# Varying a nanobody against ribosomal protein bL17

The target is large ribosomal subunit protein bL17 from the Patescibacteria group, possibly one domain of it: MRHRKKKIVLDRKKAPRVALLKNLACQLILYEKIKTTAGKARVLRPLVEKLISRGKIGTLASRRLVASRLPIKSAVKKVFEVLGPRYKERPGGYLRIIKLNPRQGDGAKMALIEFV

The starting binder is a 125-residue nanobody: EVQLVESGGGLVQPGGSLRLSCAASGVTFNDYVSGWFRQAPGKGREFVATHTNIGGIGRTNYADSVKGRFTISRDNAGNSVYLQMNSLRAEDTAVYYCLFLEFNPNRPNNVNMYWGQGTQVTVSS

This is the structural model for those sequences.
Amino acid sequence: MRHRKKKIVLDRKKAPRVALLKNLACQLILYEKIKTTAGKARVLRPLVEKLISRGKIGTLASRRLVASRLPIKSAVKKVFEVLGPRYKERPGGYLRIIKLNPRQGDGAKMALIEFV
Amino acid sequence: EVQLVESGGGLVQPGGSLRLSCAASGVTFNDYVSGWFRQAPGKGREFVATHTNIGGIGRTNYADSVKGRFTISRDNAGNSVYLQMNSLRAEDTAVYYCLFLEFNPNRPNNVNMYWGQGTQVTVSS
């Protein structure tokens, strides 16, 4: 029960992380390929794949939903005008994650996330 | 500003070939998505093919209905995009539209989208 209430109550660390993920989602949509940590790539993939699935529908409601998730208007437009139509016949799995060498300095696990 | 001129449409028999061209003028930046969409009578516009050129790395995508028959390509100067259409079928009959999204690397959140006026492709006996 406490875990549900914790999910409802936002803390300050969660809000900056959500903004970072939204900006990474926009960059992935606009440039179709980004390098990031493996942890961020794993969180980012289902988030962006859900947005592409909304782009395949193309209703006013789905446009409003995607616009509420993506802070960059150009990224919203690309979801509906390019990526949704491109993947219309694909039931899912629009993104792949490719493991990269650890980052020098801190040894962070890195990954490339890209559209198939 | 970018302007697009499509050409190469026409009437062709089933099994025939056509090559569509999309001449882009006013292109400022090297990062773009270009492609072809089509609209058959009484239907919505559907995806055919895209060529993505971002950071000097190119990638192509095709609709399942055209894979192995259609090839998207670009000339080395980057001013024209082509769609080679082989083994044409009646269901390929449509107006074909060129799409161009230009990315400004100095303003990465601004993407300009341009559509051509369309070129008719008719596949019939």

Numbering is sequential along each chain, without antibody conventions. All structures and binding changes here are computed, and none is measured.

The site is mostly helical, mixing the target's Leu30, Tyr31, Val82 and Pro85 with charged Lys77, Lys78, Glu81 and Arg86. Strands add Lys33, Arg96 and Glu114, and loops add Glu32, Ile72 and Val116. The nanobody meets it with CDR2, CDR3 and part of its framework. Each variant is built on and compared with the incumbent, the best design so far.

## Ile57 to Phe

Ile57, in CDR2, only grazes the target's Lys33. What does an aromatic ring do here?

Prediction: The substitution is expected to help, and Phe57 is carried forward. The ring packs against Lys33, probably because its broad face suits lysine's hydrocarbon stem. The binder's Thr52 also gains a hydrogen bond to the target's Glu32.

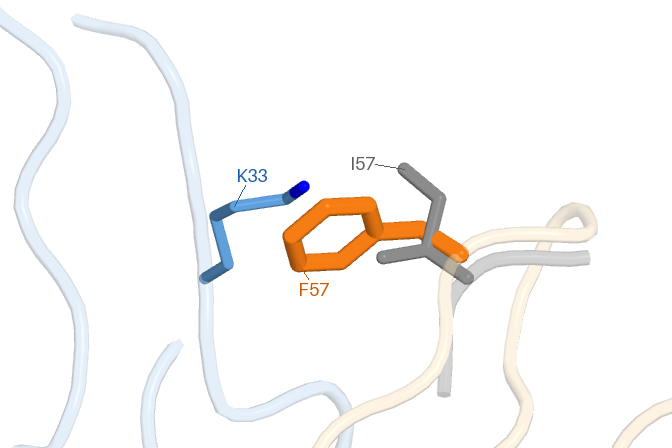
Ile57 to Phe beside Lys33, with the old side chain gray, the new one orange and target residues blue. These views use one predicted model apiece and draw its polar contacts as dashes; the text follows the consensus of the predictions, so the two can differ.

## Met113 to Asp

Met113, in CDR3, lies against the target's Lys77, Lys78 and Glu81. How does a short acid fare among these charges?

Prediction: It is expected to hurt badly, and no reliable pose emerges. Asp probably cannot replace methionine's packing along the lysine stems, and it may also repel Glu81.

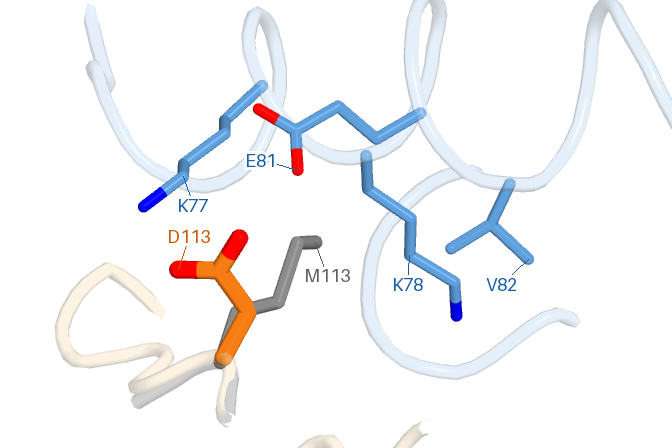
Met113 to Asp, overlaid on the earlier pose, with target Lys77, Lys78 and Glu81.

## Thr52 to Ser and Pro108 to Leu

Thr52, in CDR2, packs against and hydrogen-bonds to the target's Glu32. The backbone of Pro108, in CDR3, bonds to the target's Tyr31. What follows from changing both?

Prediction: The calculation strongly disfavors the pair. Ser52 holds no lasting contact, and Leu108 merely brushes Tyr31 and Ile72. Despite some new contacts elsewhere, hydrogen bonds to the target's Arg86 and Val116 disappear, as does Phe57's packing. The binder seems to shift, and either substitution could be responsible.

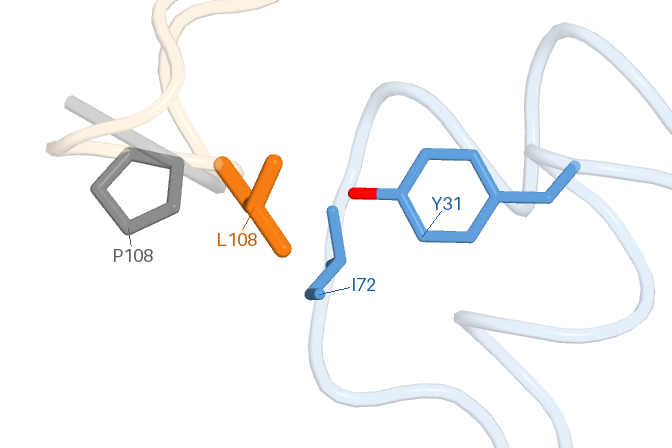
Pro108 to Leu near target Tyr31 and Ile72, with the old binder overlaid on the new pose.

## Phe57 to Leu and Pro108 to Ile

Phe57 rests on the target's Lys33, while Pro108 bonds to its Tyr31. Can branched aliphatic side chains stand in for these rings?

Prediction: The variant is expected to reduce affinity sharply. Leu57 still packs on Lys33, but Ile108 loses the backbone bond and barely reaches the target. The binder's Arg59 switches its salt bridge from the target's Glu114 to Glu32, and Asn109 lets go of the target's Gln27. Altered loop geometry is plausible, though this variant cannot separate the substitutions.

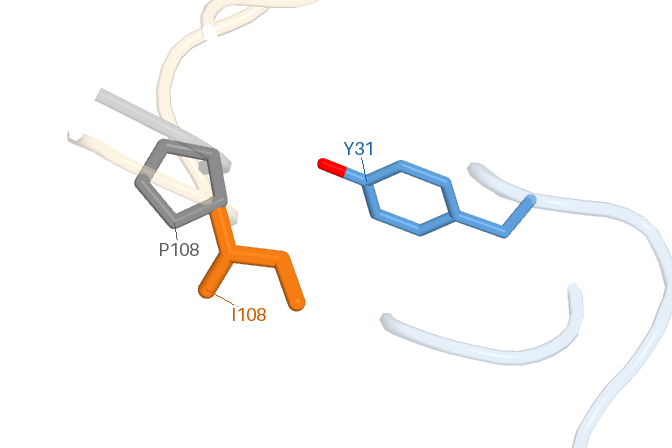
Pro108 to Ile beside target Tyr31.

## Val33 to Asp and Leu99 to Glu

Val33, in CDR1, lightly touches the target's Glu32, Lys78 and Arg86. Leu99, in CDR3, packs against the target's Val82. How do acids do with basic residues nearby?

Prediction: They are predicted to be severely damaging, leaving the pose uncertain. Burying charge in place of hydrophobic side chains probably costs more than any attraction repays, though neither substitution is tested alone.

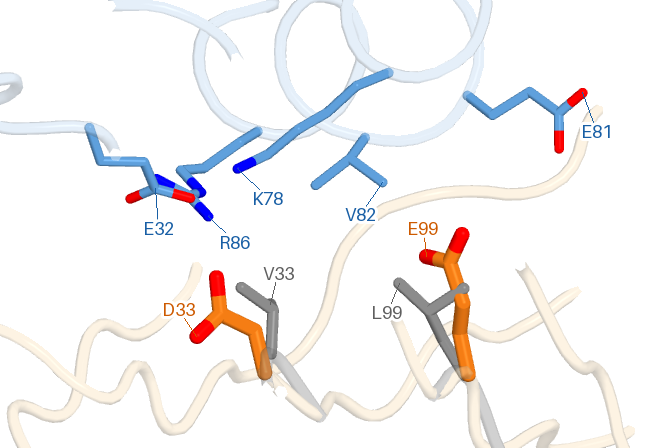
Val33 to Asp and Leu99 to Glu, overlaid on the earlier pose, with target Glu32, Lys78, Val82 and Arg86.

## Asn109 to Leu

Asn109, in CDR3, hydrogen-bonds to the target's Gln27, packs on Ile72 and bonds through its backbone to Ser74. What if it becomes nonpolar?

Prediction: Leu is predicted to be tolerated, with no clear gain, so Asn stays. Leu109 packs against Gln27 and Ile72, and the binder's Phe37 gains contact with the target's Val82. This packing may offset the hydrogen bonds lost here and at Thr52.

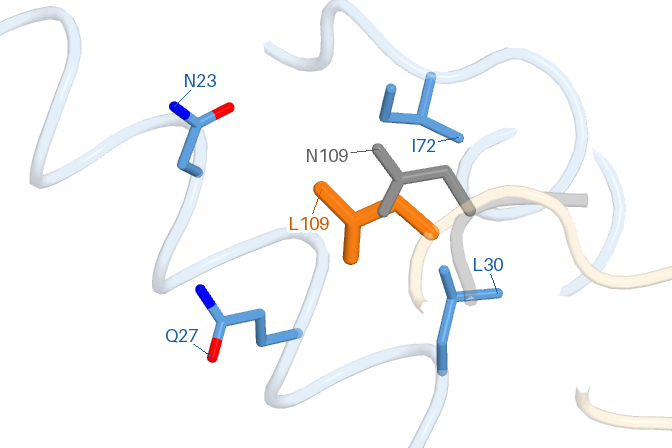
Asn109 to Leu with target Asn23, Gln27, Leu30 and Ile72.

## Asn109 to His

Would a polar ring suit Asn109's place among the target's Gln27, Ile72 and Ser74?

Prediction: His is expected to hurt considerably. It keeps only the Ile72 contact, although the binder's Arg59 gains a salt bridge to the target's Glu32. Asn and Leu have similar shapes and both engage Gln27, so fit may matter more than polarity.

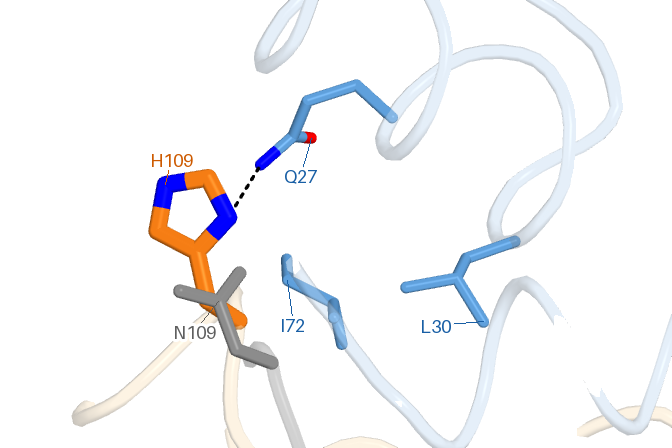
Asn109 to His with target Gln27, Leu30 and Ile72.

## Val33 to Ser and Leu101 to Thr

Val33 skims the target's Glu32, Lys78 and Arg86, and Leu101, in CDR3, packs on Lys78. What do smaller, hydroxyl-bearing side chains bring?

Prediction: A steep drop in affinity is expected, and the binder has no dependable pose. Both substitutions remove hydrophobic surface, a likely cost that cannot be divided between them.

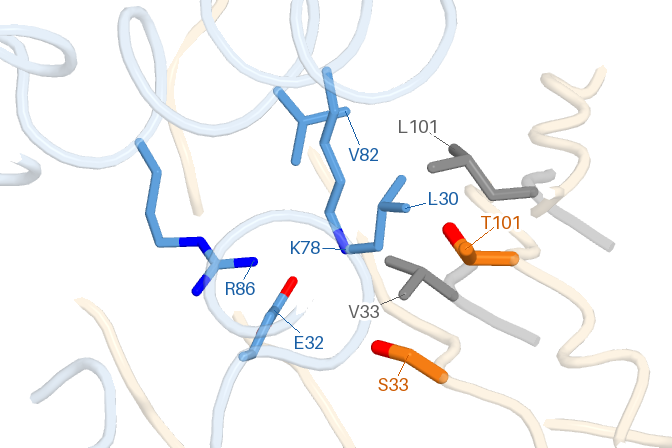
Val33 to Ser and Leu101 to Thr with target Glu32, Lys78, Val82 and Arg86.

## Tyr32 to Phe

The binder's Tyr32, in CDR1, makes no stable contact with the target. Does its hydroxyl matter?

Prediction: The change is expected to be neutral, and the incumbent stays. Phe32 also sits clear of the target, so the hydroxyl appears dispensable.

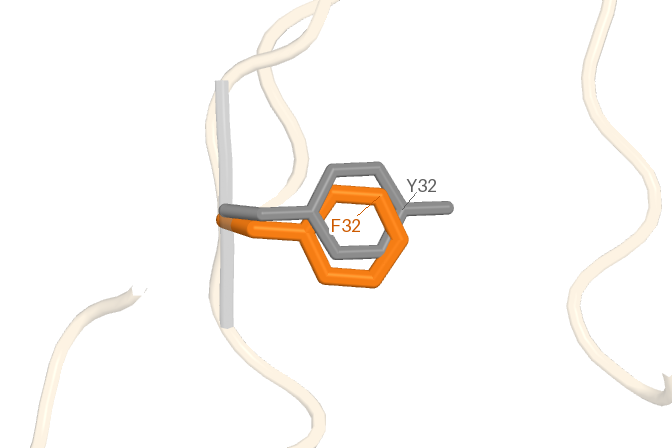
Tyr32 to Phe, with no target residue close enough to draw.

## Met113 to Glu

Met113 packs along the target's Lys77, Lys78 and Glu81. What about an acid with more reach than Asp?

Prediction: Glu is strongly disfavored by the calculation, which finds no convincing pose. The extra length does not appear to make up for replacing a nonpolar tip with a carboxylate.

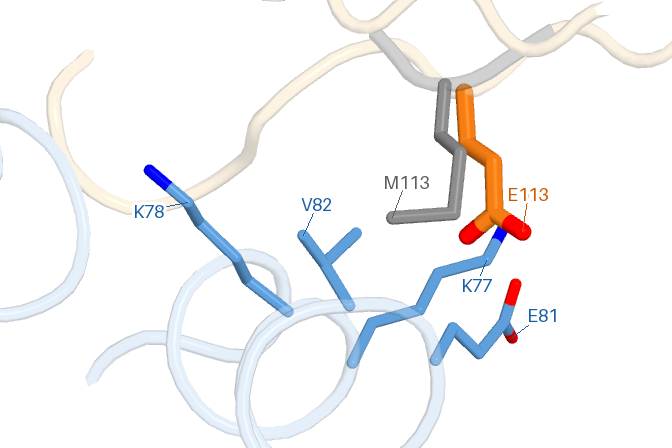
Met113 to Glu, overlaid on the earlier pose, with target Lys77, Lys78 and Glu81.

## Pro108 to Ile

Pro108 makes its backbone bond to the target's Tyr31. What does Ile do without an accompanying substitution?

Prediction: It is predicted to be highly damaging. The backbone bond survives and the binder's Phe37 gains packing on the target's Val82, so the contacts do not explain the loss. Proline's rigidity may hold CDR3 in shape, which would also fit both paired variants at this position.

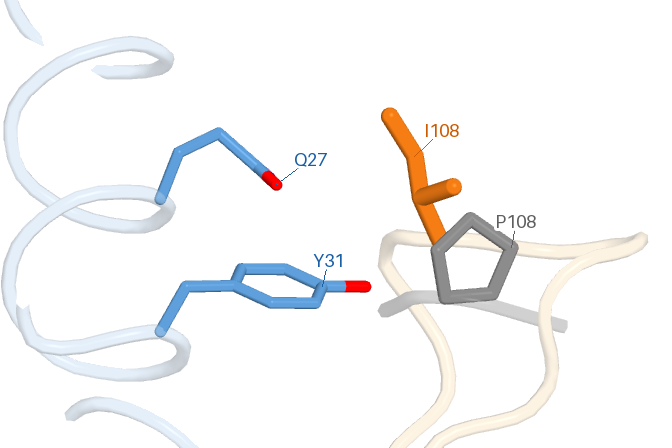
Pro108 to Ile with target Gln27 and Tyr31.

## Met113 to Gln

Gln is uncharged and about as long as Met. Can it take over Met113's contacts with the target's Lys77, Lys78 and Glu81?

Prediction: Gln is expected to reduce affinity greatly, again without a trustworthy pose. Charge alone therefore cannot explain the results with acids. All three replacements probably offer too little packing surface.

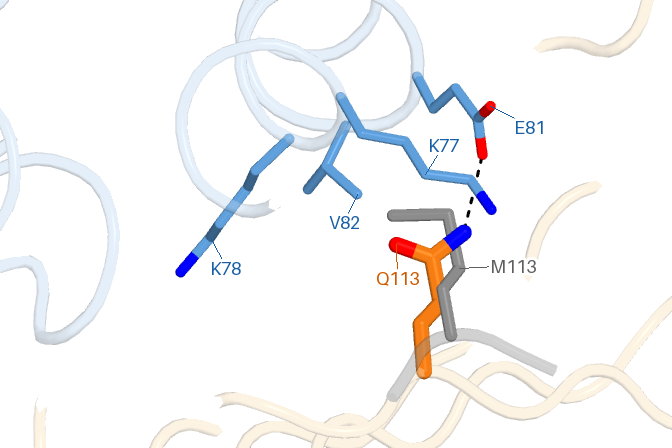
Met113 to Gln with target Lys77, Lys78, Glu81 and Val82.

## Arg59 to Asn and Leu101 to Ile

Arg59, in CDR2, forms a salt bridge with the target's Glu114 and bonds to the backbone of Phe115, but lies near the like charge of Arg96. Leu101 packs on the target's Lys78. How does a neutral amide fare, paired with a leucine isomer?

Prediction: The pair is expected to hurt severely, and the pose becomes unreliable. Asn lacks arginine's reach and charge, while Ile branches nearer the backbone than Leu. Either change could outweigh any relief from repulsion.

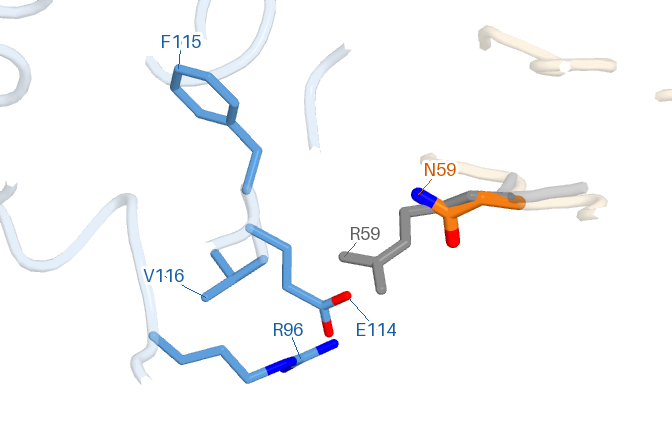
Arg59 to Asn, overlaid on the earlier pose, with target Arg96, Glu114, Phe115 and Val116.

## Met113 to Tyr

How does a large aromatic fit where Met113 meets the target's Lys77, Lys78 and Glu81?

Prediction: Tyr is predicted to be tolerated, roughly matching the incumbent without replacing it. It packs on both lysines and hydrogen-bonds to the target backbone at Ser74 and Lys78. The binder's Phe57 and Leu99 lose their packing, which may cancel these gains.

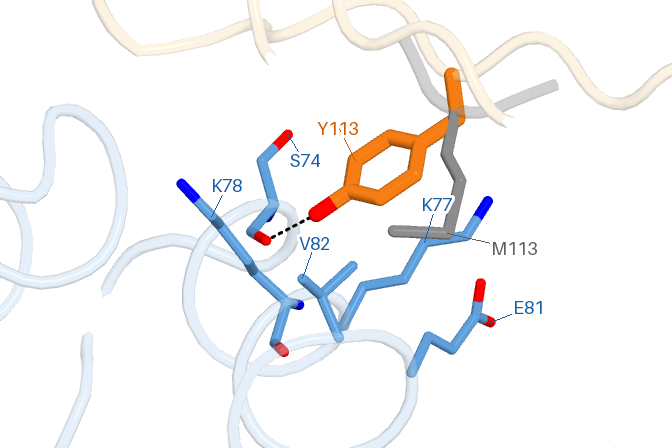
Met113 to Tyr with target Ser74, Lys77, Lys78 and Glu81.

## Asn112 to Lys and Met113 to His

Asn112, in CDR3, has no persistent target contact, while Met113 lies on the target's Lys77, Lys78 and Glu81. What comes of a positive charge beside a small polar ring?

Prediction: The pair is predicted to be advantageous and becomes the incumbent. His113 packs on both lysines and hydrogen-bonds to Glu81, whereas Lys112 stays free of the target. The binder's Val111 gains a backbone bond to the target's Ser74, and Leu99 loosens from the target's Val82. A ring that both packs and bonds is an appealing explanation, but Lys112 may contribute too.

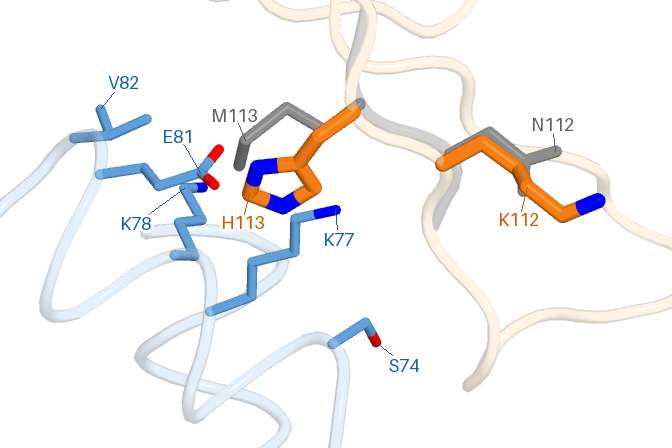
Asn112 to Lys and Met113 to His with target Ser74, Lys77, Lys78 and Glu81.

## Tyr32 to Phe and Phe103 to Arg

The binder's Tyr32 is away from the interface, while Phe103, in CDR3, packs against the target's Leu30 and Tyr31. What happens when one loses its hydroxyl and the other becomes charged?

Prediction: The calculation weighs heavily against this variant. Phe32 remains out of contact, and Arg103 keeps Tyr31 but loses Leu30. Since Tyr32 to Phe alone appears neutral in the previous incumbent, the likelier cause is arginine's poor match to this hydrophobic patch.

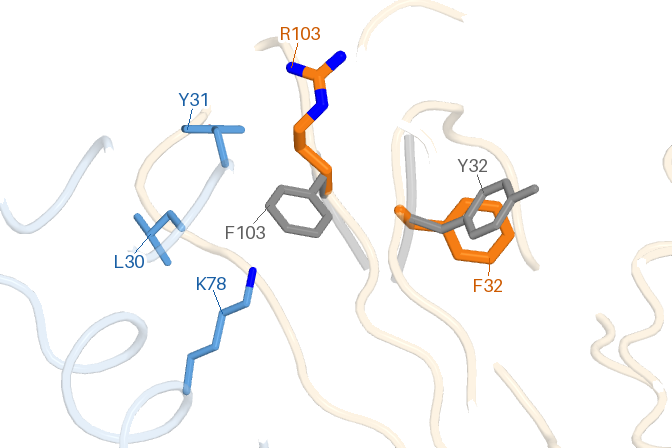
Tyr32 to Phe and Phe103 to Arg with target Leu30, Tyr31 and Lys78.

## Asn109 to Gln

Asn109 engages the target's Gln27, Ile72 and Ser74. What does lengthening it by one carbon do?

Prediction: A large loss of affinity is expected. Like His, Gln109 retains only Ile72. The binder's Val111 gains packing on Ser74, but Pro108 loses its bond to the target's Tyr31 and His113 leaves the target's Lys78. The longer side chain may push CDR3 out of place.

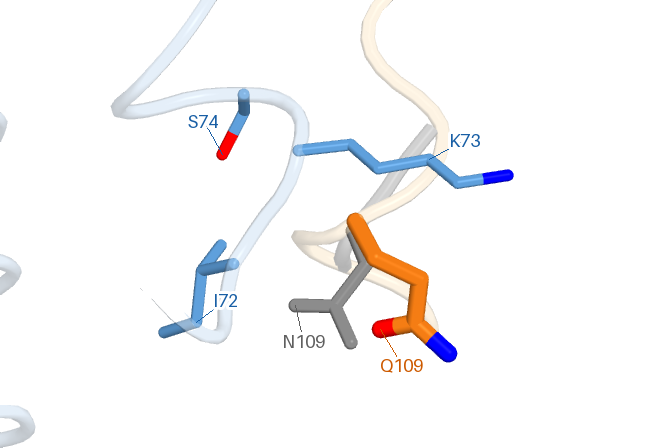
Asn109 to Gln near target Ile72, Lys73 and Ser74, with the old binder overlaid on the new pose.

## Leu99 to Ile

Leu99 now only brushes the target's Val82. Does moving its branch point matter?

Prediction: Ile is predicted to be very damaging. It touches Val82 just as lightly, and the binder's Arg59 loses packing on the target's Val116. These small changes hardly explain the result, so Leu99 may instead support the nanobody's own structure.

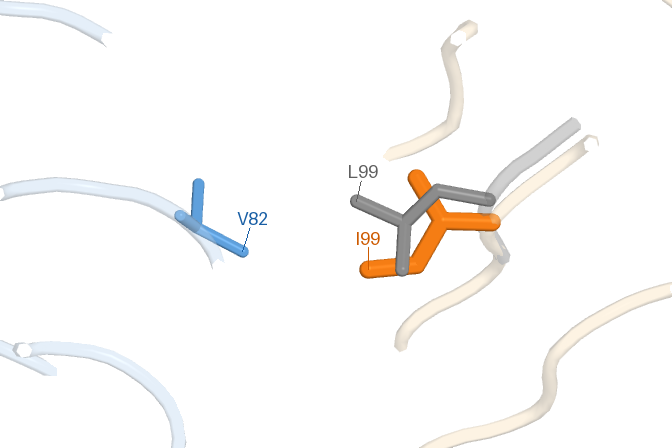
Leu99 to Ile beside target Val82.

## The resulting design

The best design carries Ile57 to Phe, Asn112 to Lys and Met113 to His: EVQLVESGGGLVQPGGSLRLSCAASGVTFNDYVSGWFRQAPGKGREFVATHTNIGGFGRTNYADSVKGRFTISRDNAGNSVYLQMNSLRAEDTAVYYCLFLEFNPNRPNNVKHYWGQGTQVTVSS

The calculation favors it over the start by a wide margin and models its interface with confidence.

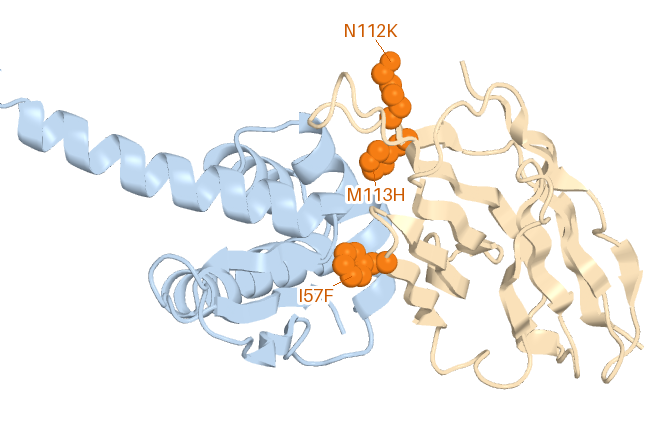
The whole complex, with the target pale blue, the binder pale orange and side chains that differ from the start as orange spheres.

## What this target wants

The predictions favor broad side chains against the target's lysines. Phe57 suits Lys33, and His113, introduced with Lys112, covers Lys77 and Lys78 while bonding to Glu81. Met and Tyr are also workable at 113, whereas Asp, Glu and Gln are strongly disfavored.

Along CDR3, they favor aromatic Phe103 over Arg against the target's Leu30 and Tyr31, rigid Pro at 108, and Asn or Leu at 109 rather than His or Gln. Leu99 is preferred even to Ile. Paired variants suggest, less certainly, keeping Val33 and Leu101 hydrophobic and retaining Thr52 and Arg59 for hydrogen bonding.

The modelled interface also rests on the binder's Phe37 and Phe47 against the target's Pro85, Thr50 and Asn61 at the target's Arg86, and Ile54 on the target's Tyr31, although no variant tests these positions. Overall, the predictions favor close packing and a preserved CDR3 shape over acids placed near the target's positive charges.